Substitutions in a nanobody designed against ribosomal protein bS16

The target was small ribosomal subunit protein bS16 from the Parcubacteria group.

Target sequence: MLTIRLQRVGRANDPNFRVVVVESKRAPRSGSFIEVLGSYNPRGKRTIQLKENRIRHWISHGAQTSATVHNLLVDAKIIEGKKRPV

Starting nanobody, numbered sequentially along the chain: QVQLVESGGGLAKPGGSLRLSCVATGTISMIFNMGWYRQAPGKDRELVAEIFLFGFTNYADSVKGRFTISRDDAKNAVYLQMSDLKSEDTAVYYCNIVMLNRDGDELSLVSYWGQGTRVTVSS

The two are predicted to dock like this:
């Protein structure tokens, strides 16, 4: 099962986040992903980038989204739907 | 339009406690960061604590072990539990959030600030 989720990367006191598509597993491996679909930098420049066409591609092929990613995509107007509880 | 409403400031004695609250109102989208900054008279505004998605936190060294930040995403709120207060904690405390914004085809992160709430710690 394919899942689109946020992945924390970077140093312990300087976190950055990526939106990634991964194969769902009982204990996901650190750093294991199929494709990077976006990034979020909460400090410094405070930037966000989402690869909308790549995200839509994976969703159209049955990828599931975490609640946080679902809500992000709804707020970013990439998908429609009601927000999920987090 | 987004507004931040801060509360919980006031007067405390050394060793005392206060709990600051900040609620975001208006058209709210995904909030990435929430945090508290403070500014004492004659000093620059400084980070006190911030909280990210998934509960990661960052604290100023001067408040580690005494202050605790938390967020409630259902209420779009951030809290600062302040314990073992010291005179050096006297400042105006400002709430800050970093929120997703979409303007046409552009995604960006936009920062919003509260009006500030005064905390005074005096013997």
């Amino acid at each position: 099962m394919l899942t689109i989720r946020l992945q924390r990367v970077g140093r312990a006191n300087d976190p950055n986040f990526r939106v990634v598509v991964v194969e769902s597993k009982r204990a996901p491996r650190s750093g294991s992903f199929i494709e990077v679909l976006g990034s979020y930098n909460p400090r410094g420049k405070r930037t966000i980038q989402l690869k909308e066409n790549r995200i839509r591609h994976w969703i159209s092929h049955g990828a599931q989204t975490s609640a946080t990613v679902h809500n992000l995509l709804v707020d970013a107007k990439i998908i429609e739907g009601k927000k999920r509880p987090v | 339009q987004v507004q931040l409403v801060e509360s919980g400031g006031g007067l405390a004695k050394p060793g005392g406690s206060l709990r600051l609250s900040c609620v975001a109102t208006g058209t709210i989208s995904m909030i990435f960061n929430m945090g508290w900054y403070r500014q004492a008279p004659g000093k620059d505004r400084e980070l006190v604590a911030e909280i990210f998605l998934f509960g990661f936190t960052n604290y100023a060294d001067s408040v580690k072990g005494r202050f605790t930040i938390s967020r409630d995403d259902a209420k779009n709120a951030v809290y600062l539990q302040m314990s073992d207060l010291k005179s050096e904690d006297t400042a105006v405390y400002y709430c800050n959030i970093v929120m997703l914004n979409r303007d046409g085809d552009e995604l960006s992160l936009v920062s919003y600030w509260g009006q500030g709430t005064r905390v005074t710690v005096s013997s």

All structures and binding effects described here were computed, and none should be taken as an experimental finding.

Round 1 made the substitution Leu100Ala in the binder's CDR3, where leucine had rested against target Ile48, Asp75 and Ala76. The variant was predicted to be far less able to bind the target. It could not be placed on the target reliably, so its contacts were unknown. Alanine was probably too short to fill the space between the target's strand and helix. The starting design remained the current lead.

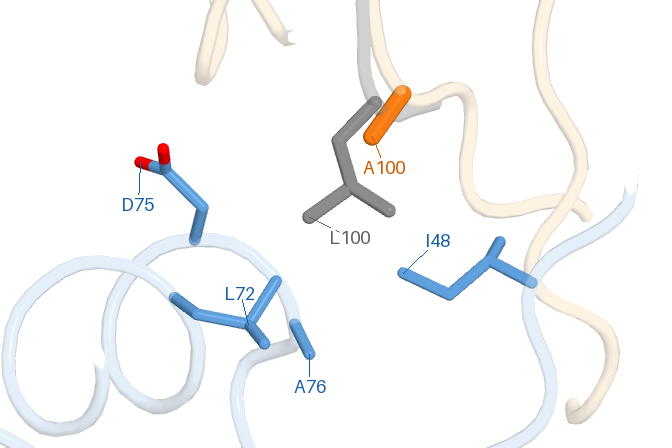
Leu100Ala beside target Ile48, Leu72, Asp75 and Ala76, with the old side chain gray, the new one orange and target residues blue. Each close-up shows one of several predicted models, with close polar atoms joined by dashes; a bond that most other predictions lack is treated as absent in the text.

Round 2 tried Leu109Asn, at a CDR3 leucine that lay along target Arg46, Thr47 and Ile48. On the prediction, I'd call it a heavy loser for binding. No dependable pose emerged. Asparagine is close to leucine in size, which suggested that its polar amide was a poor replacement for a hydrocarbon surface.

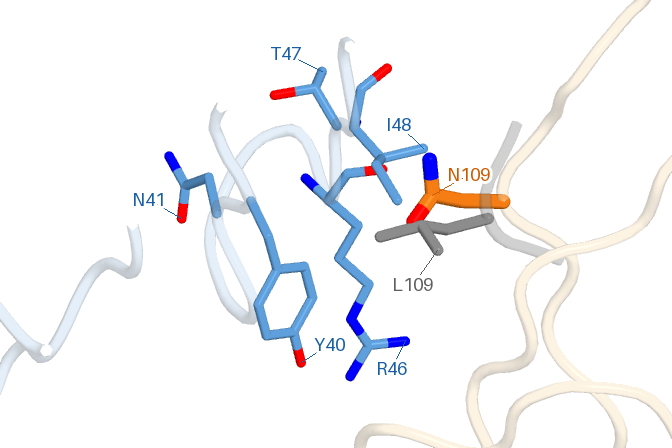
Leu109Asn, laid onto the earlier design's pose, near target Tyr40, Arg46, Thr47 and Ile48.

Round 3 introduced Asn33Trp in CDR1, where asparagine had touched target Pro42 and hydrogen-bonded to its backbone. The substitution weakened predicted binding. Tryptophan leaned on target Pro42 and Arg46, and binder Phe52 reached target Phe17, but the hydrogen bond was gone. The added packing apparently did not repay that loss.

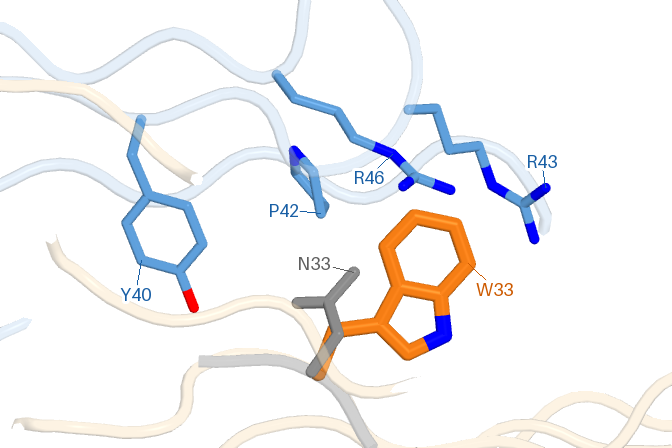
Asn33Trp with target Tyr40, Pro42, Arg43 and Arg46.

Round 4 tested Ser108Val, at a CDR3 serine that only grazed target Ile48. Introduced into the binder, it gave a lower computed affinity. Valine made the same marginal contact, so the contacts did not explain the result.

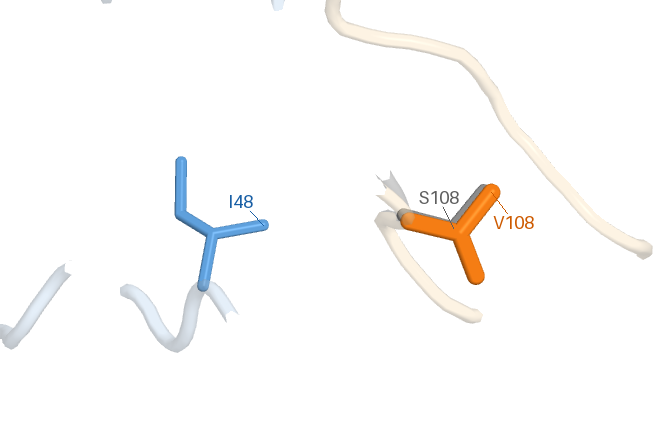
Ser108Val beside target Ile48.

Round 5 made Glu50His in CDR2, where glutamate had formed a salt bridge with target Arg43. The variant was expected to leave the binder much less able to bind. Its position on the target could not be settled. Histidine is mostly uncharged at neutral pH and probably could not replace a carboxylate as the arginine's partner.

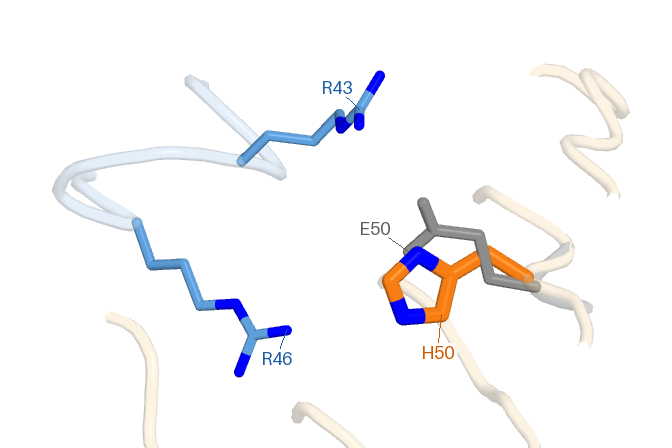
Glu50His, laid onto the earlier design's pose, near target Arg43 and Arg46.

Round 6 tried Asn58Leu, at a CDR2 asparagine that just brushed target Arg43. I'd call this one a predicted winner for binding. Leucine settled against that arginine, although binder Phe54 lost contact with target Phe17. Arginine has a hydrocarbon stem beneath its charged tip, and leucine may have suited that surface better than an amide did. The Asn58Leu design became the current lead.

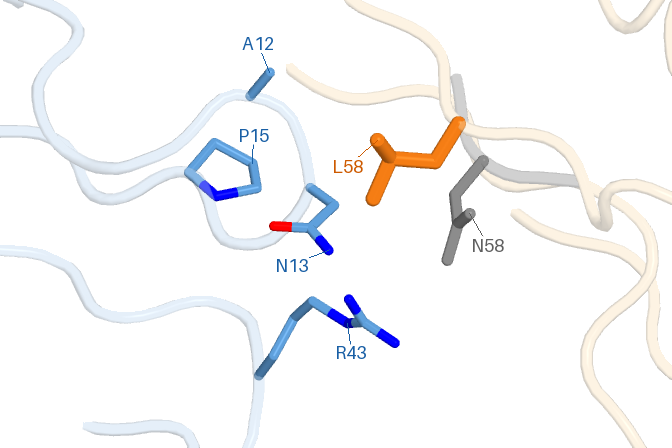
Asn58Leu with target Ala12, Asn13, Pro15 and Arg43.

Round 7 introduced Leu109Asp in CDR3. In the current lead, this leucine touched target Tyr40, Arg46, Thr47 and Ile48. The substitution greatly weakened modelled binding. Aspartate kept only Thr47, adding a hydrogen bond to its backbone. Binder Val98 and Ser111 lost target Arg46, and binder Leu100 lost target Ile48, while binder Phe32 and Phe54 gained contacts. A charge here seemed to loosen the surrounding CDR3 packing, even with an arginine nearby.

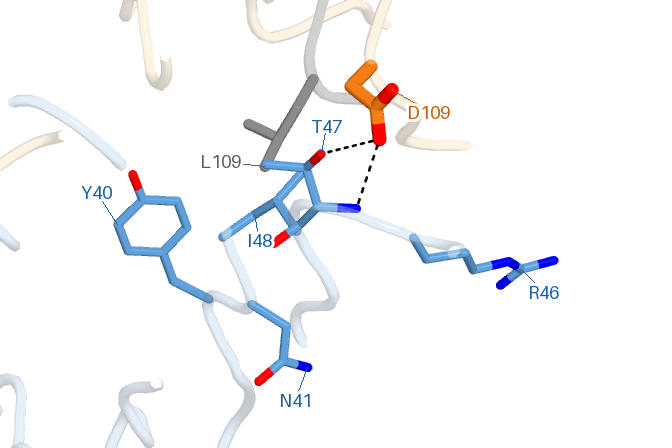
Leu109Asp with target Tyr40, Arg46, Thr47 and Ile48.

Round 8 paired Val98Met with Leu109Glu in CDR3. Valine had touched target Arg46, which the leucine also contacted along with Tyr40, Thr47 and Ile48. Together, the substitutions gave a severely compromised predicted affinity. No trustworthy pose was found. The glutamate was a plausible cause, given the earlier polar replacements at 109, but its effect could not be separated from the methionine's.

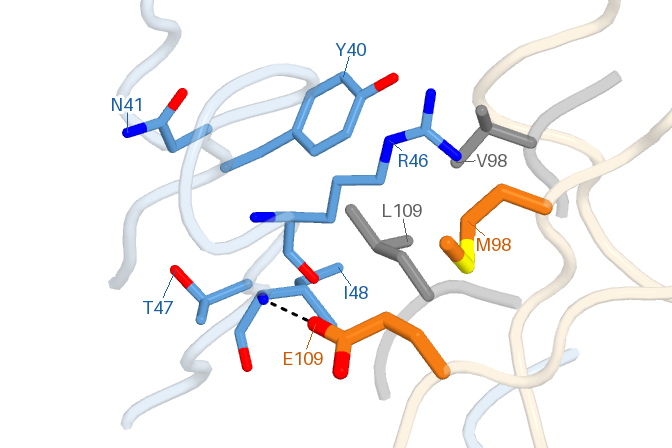
Val98Met and Leu109Glu with target Tyr40, Arg46, Thr47 and Ile48.

Round 9 tested Asn33Phe in CDR1. In the current lead, the asparagine hydrogen-bonded to target Tyr40 and the backbone of Pro42. The variant was predicted to be far less able to bind. Phenylalanine lay against target Pro42 and Arg43, and binder Phe54 and Phe56 gained packing, but both hydrogen bonds vanished. As with tryptophan, an aromatic ring seemed a poor exchange for a small, well-placed amide.

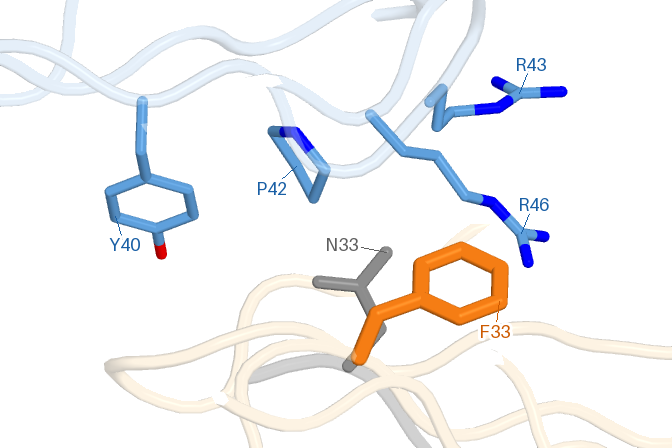
Asn33Phe with target Tyr40, Pro42, Arg43 and Arg46.

Round 10 made Leu109Val, at the CDR3 leucine contacting target Tyr40, Arg46, Thr47 and Ile48. Going by the model, I'd call it a winner for binding. Valine held all of these but Thr47, and binder Asn33 now also pressed against target Tyr40. Unlike asparagine, aspartate and glutamate, valine kept the site nonpolar, and its compact shape may have fitted better than leucine's. Leu109Val joined Asn58Leu in the current lead.

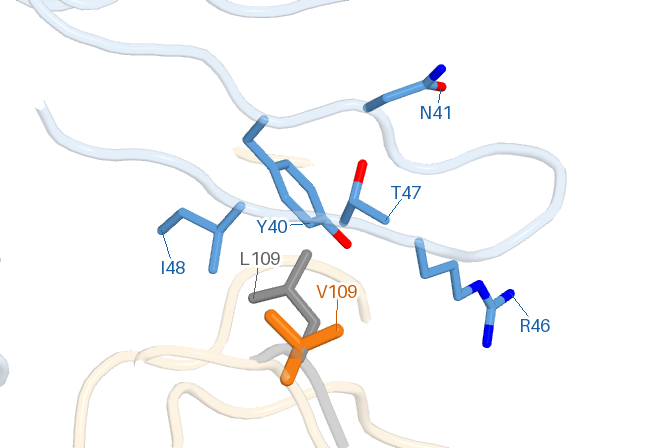
Leu109Val with target Tyr40, Arg46, Thr47 and Ile48.

Round 11 combined Leu53Glu and Phe56Leu in CDR2, where the old residues had touched target Phe17 and Arg8, respectively. The pair sharply weakened computed binding. Glutamate left Phe17 and hydrogen-bonded to target Tyr40, while the new leucine met target Arg8 and Pro15. Despite some added packing elsewhere, binder Asn33 lost its hold on Tyr40, and binder Glu50 lost a salt bridge to target Arg46. The new glutamate may have competed for the tyrosine, though neither substitution was tested alone.

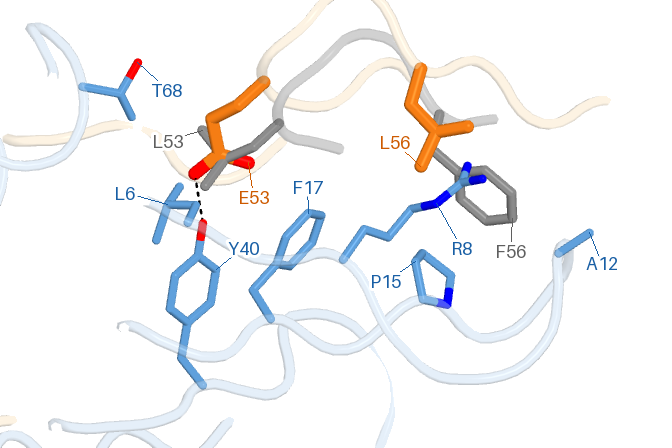
Leu53Glu and Phe56Leu with target Arg8, Pro15, Phe17 and Tyr40.

Round 12 tried Met30Phe in CDR1. Methionine had lain against target Asn71 and Leu72, with its backbone hydrogen-bonded to target Asp75. Once in the binder, the substitution gave an improved predicted affinity. Phenylalanine kept those interactions and added packing with target Thr68 and Asp75, although binder Ser29 and Asn33 lost some packing. The broad, rigid ring probably covered this helix face more fully. Met30Phe was carried into the current lead.

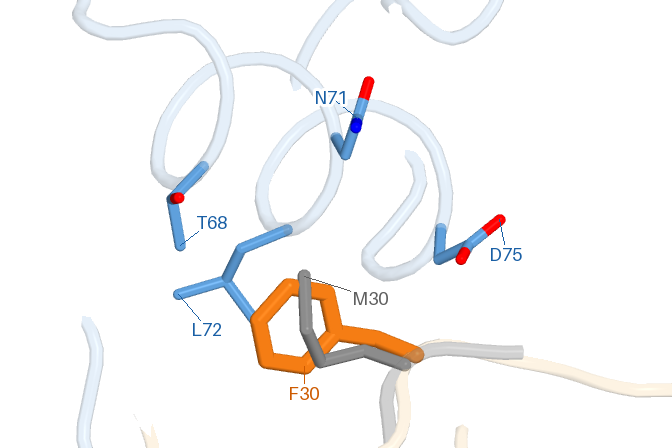
Met30Phe with target Thr68, Asn71, Leu72 and Asp75.

Round 13 made Phe54Leu and Phe56Val in CDR2. The first ring had touched target Leu6 and Phe17, and the second target Arg8, Ala12 and Pro15. The variant was expected to leave the binder better able to bind. Leucine reached target Leu6, Arg8 and Phe17, and valine target Arg8, Pro15 and Phe17. Binder Leu53 gained target Leu6 and binder Leu58 gained target Pro15, while binder Leu100 lost target Ile48. Smaller side chains may have let CDR2 sit closer to the target's strands. Neither could be credited alone, and both entered the current lead.

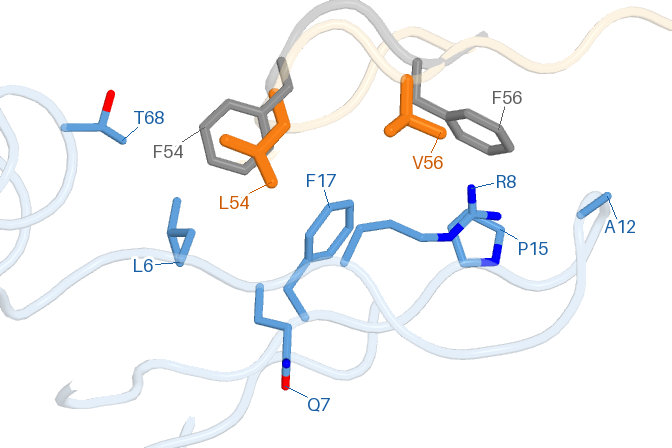
Phe54Leu and Phe56Val with target Leu6, Arg8, Ala12, Pro15 and Phe17.

Round 14 introduced Glu50Arg, at the CDR2 glutamate that formed a salt bridge with target Arg43. I'd call it a loser for predicted binding. The new arginine found no stable partner on the target. Binder Leu54 also lost target Arg8, and binder Val98 lost target Arg46. As with histidine, the missing negative charge was the likely cause.

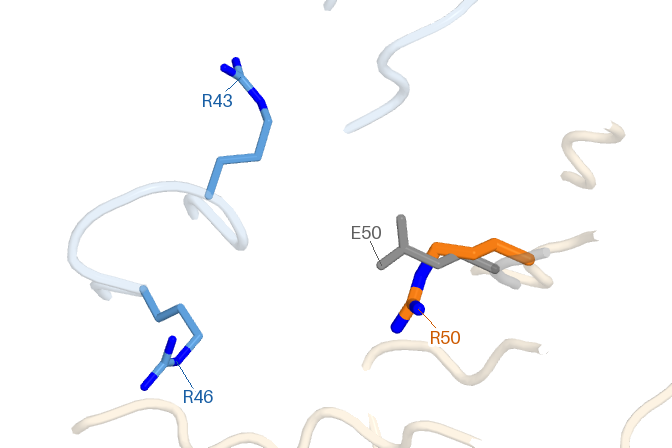
Glu50Arg with target Arg43 and Arg46.

Round 15 paired Leu53Ile with Val56Thr in CDR2. Leucine had contacted target Leu6 and Phe17, and valine target Arg8, Pro15 and Phe17. The pair weakened modelled binding. Isoleucine kept both partners, but threonine kept only Pro15. The salt bridge from binder Glu50 disappeared, as did the contact of binder Leu54 with target Arg8. Trading a methyl for a hydroxyl at 56 may have disturbed the nonpolar cluster, although the isoleucine could also have contributed.

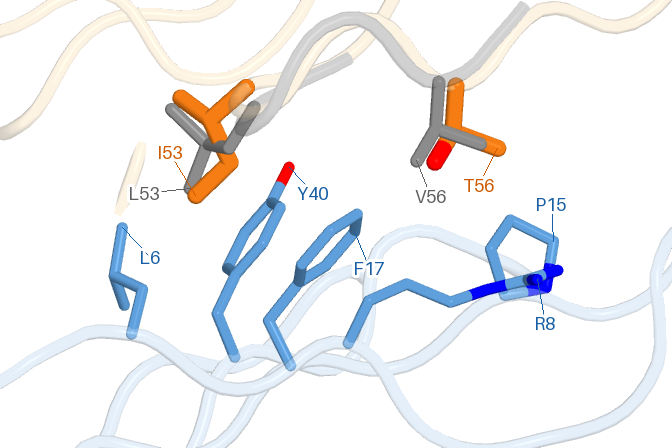
Leu53Ile and Val56Thr with target Leu6, Arg8, Pro15 and Phe17.

Round 16 tested Leu53Thr with Leu58Phe in CDR2. The first leucine had rested on target Leu6 and Phe17, and the second by now lay on target Asn13 and Pro15. Introduced together, they gave a reduced computed affinity. Threonine only skimmed target Leu6 and Thr68, phenylalanine kept just Asn13, and binder Leu54 and Val56 lost some packing. A shorter polar residue, a bulkier ring, or both may have spoiled the loop's fit.

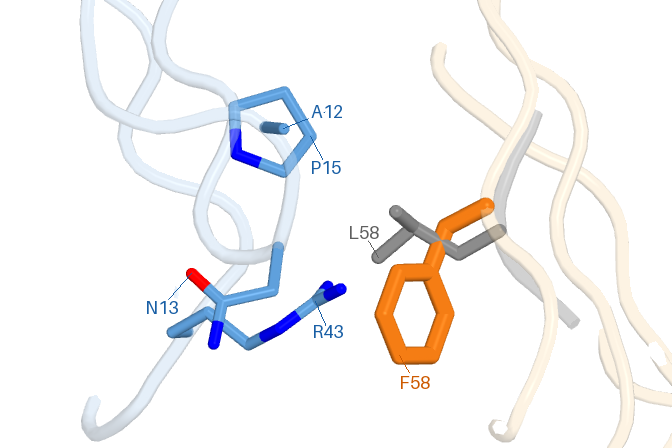
Leu58Phe with target Ala12, Asn13, Pro15 and Arg43.

Round 17 made Leu54Ile, at the CDR2 leucine touching target Leu6, Arg8 and Phe17. The variant was predicted to be about as able to bind as the current lead. Isoleucine kept Leu6 and Phe17 but not Arg8, and binder Arg102 lost its salt bridge with target Glu52. Preserving the hydrophobic contacts seemed to be enough, and the current lead stayed as it was.

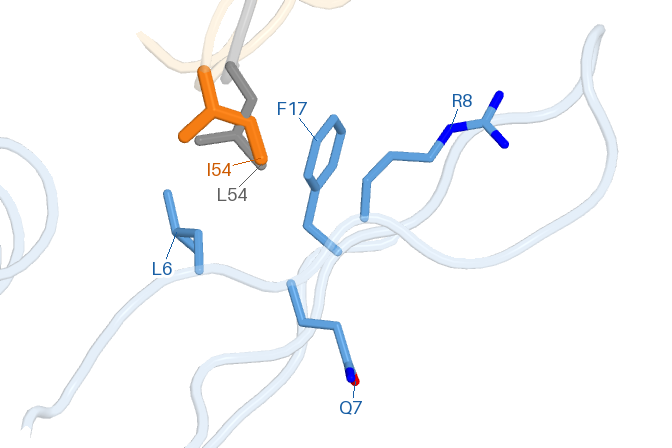
Leu54Ile with target Leu6, Gln7, Arg8 and Phe17.

The best design overall came from round 13 and carried Met30Phe, Phe54Leu, Phe56Val, Asn58Leu and Leu109Val. It was predicted to bind far better than the starting nanobody, and its interface was modelled with confidence.

Final sequence: QVQLVESGGGLAKPGGSLRLSCVATGTISFIFNMGWYRQAPGKDRELVAEIFLLGVTLYADSVKGRFTISRDDAKNAVYLQMSDLKSEDTAVYYCNIVMLNRDGDELSVVSYWGQGTRVTVSS

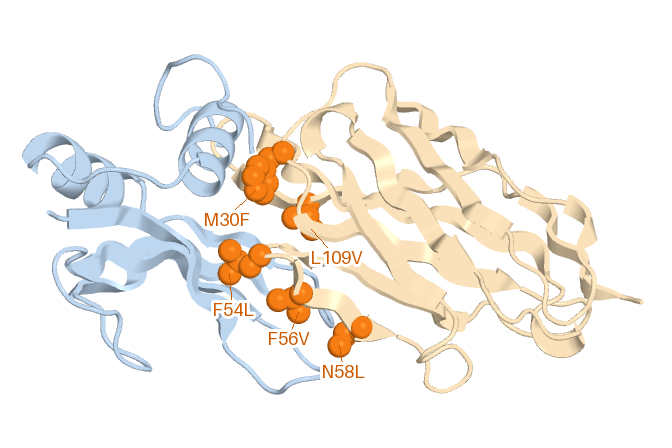
The final complex, with the target pale blue, the binder pale orange and side chains that differ from the start as orange spheres.

Against this target, the predictions favored nonpolar side chains sized to each site. In CDR1, that meant phenylalanine at 30 across the target helix from Thr68 to Asp75. In CDR2, it meant leucine at 53 and 58, leucine or isoleucine at 54, and valine at 56, together covering target Leu6, Arg8, Asn13, Pro15 and Phe17. In CDR3, it meant leucine at 100 against target Asp75 and Ala76, and valine at 109 against target Arg46 and Ile48. Binder Phe32, Phe52, Val98, Arg102 and Leu107 also carried the interface, but none was varied on its own.

The predictions also favored keeping the polar anchors, binder Asn33 for its hydrogen bond to target Tyr40 and binder Glu50 for its salt bridge with target Arg43. They argued against aromatic rings at binder position 33, removing the acid at 50, alanine at 100, valine at 108, and polar or acidic residues at 109. Polar residues at 53 and 56 also looked unfavorable, though that evidence came only from paired substitutions.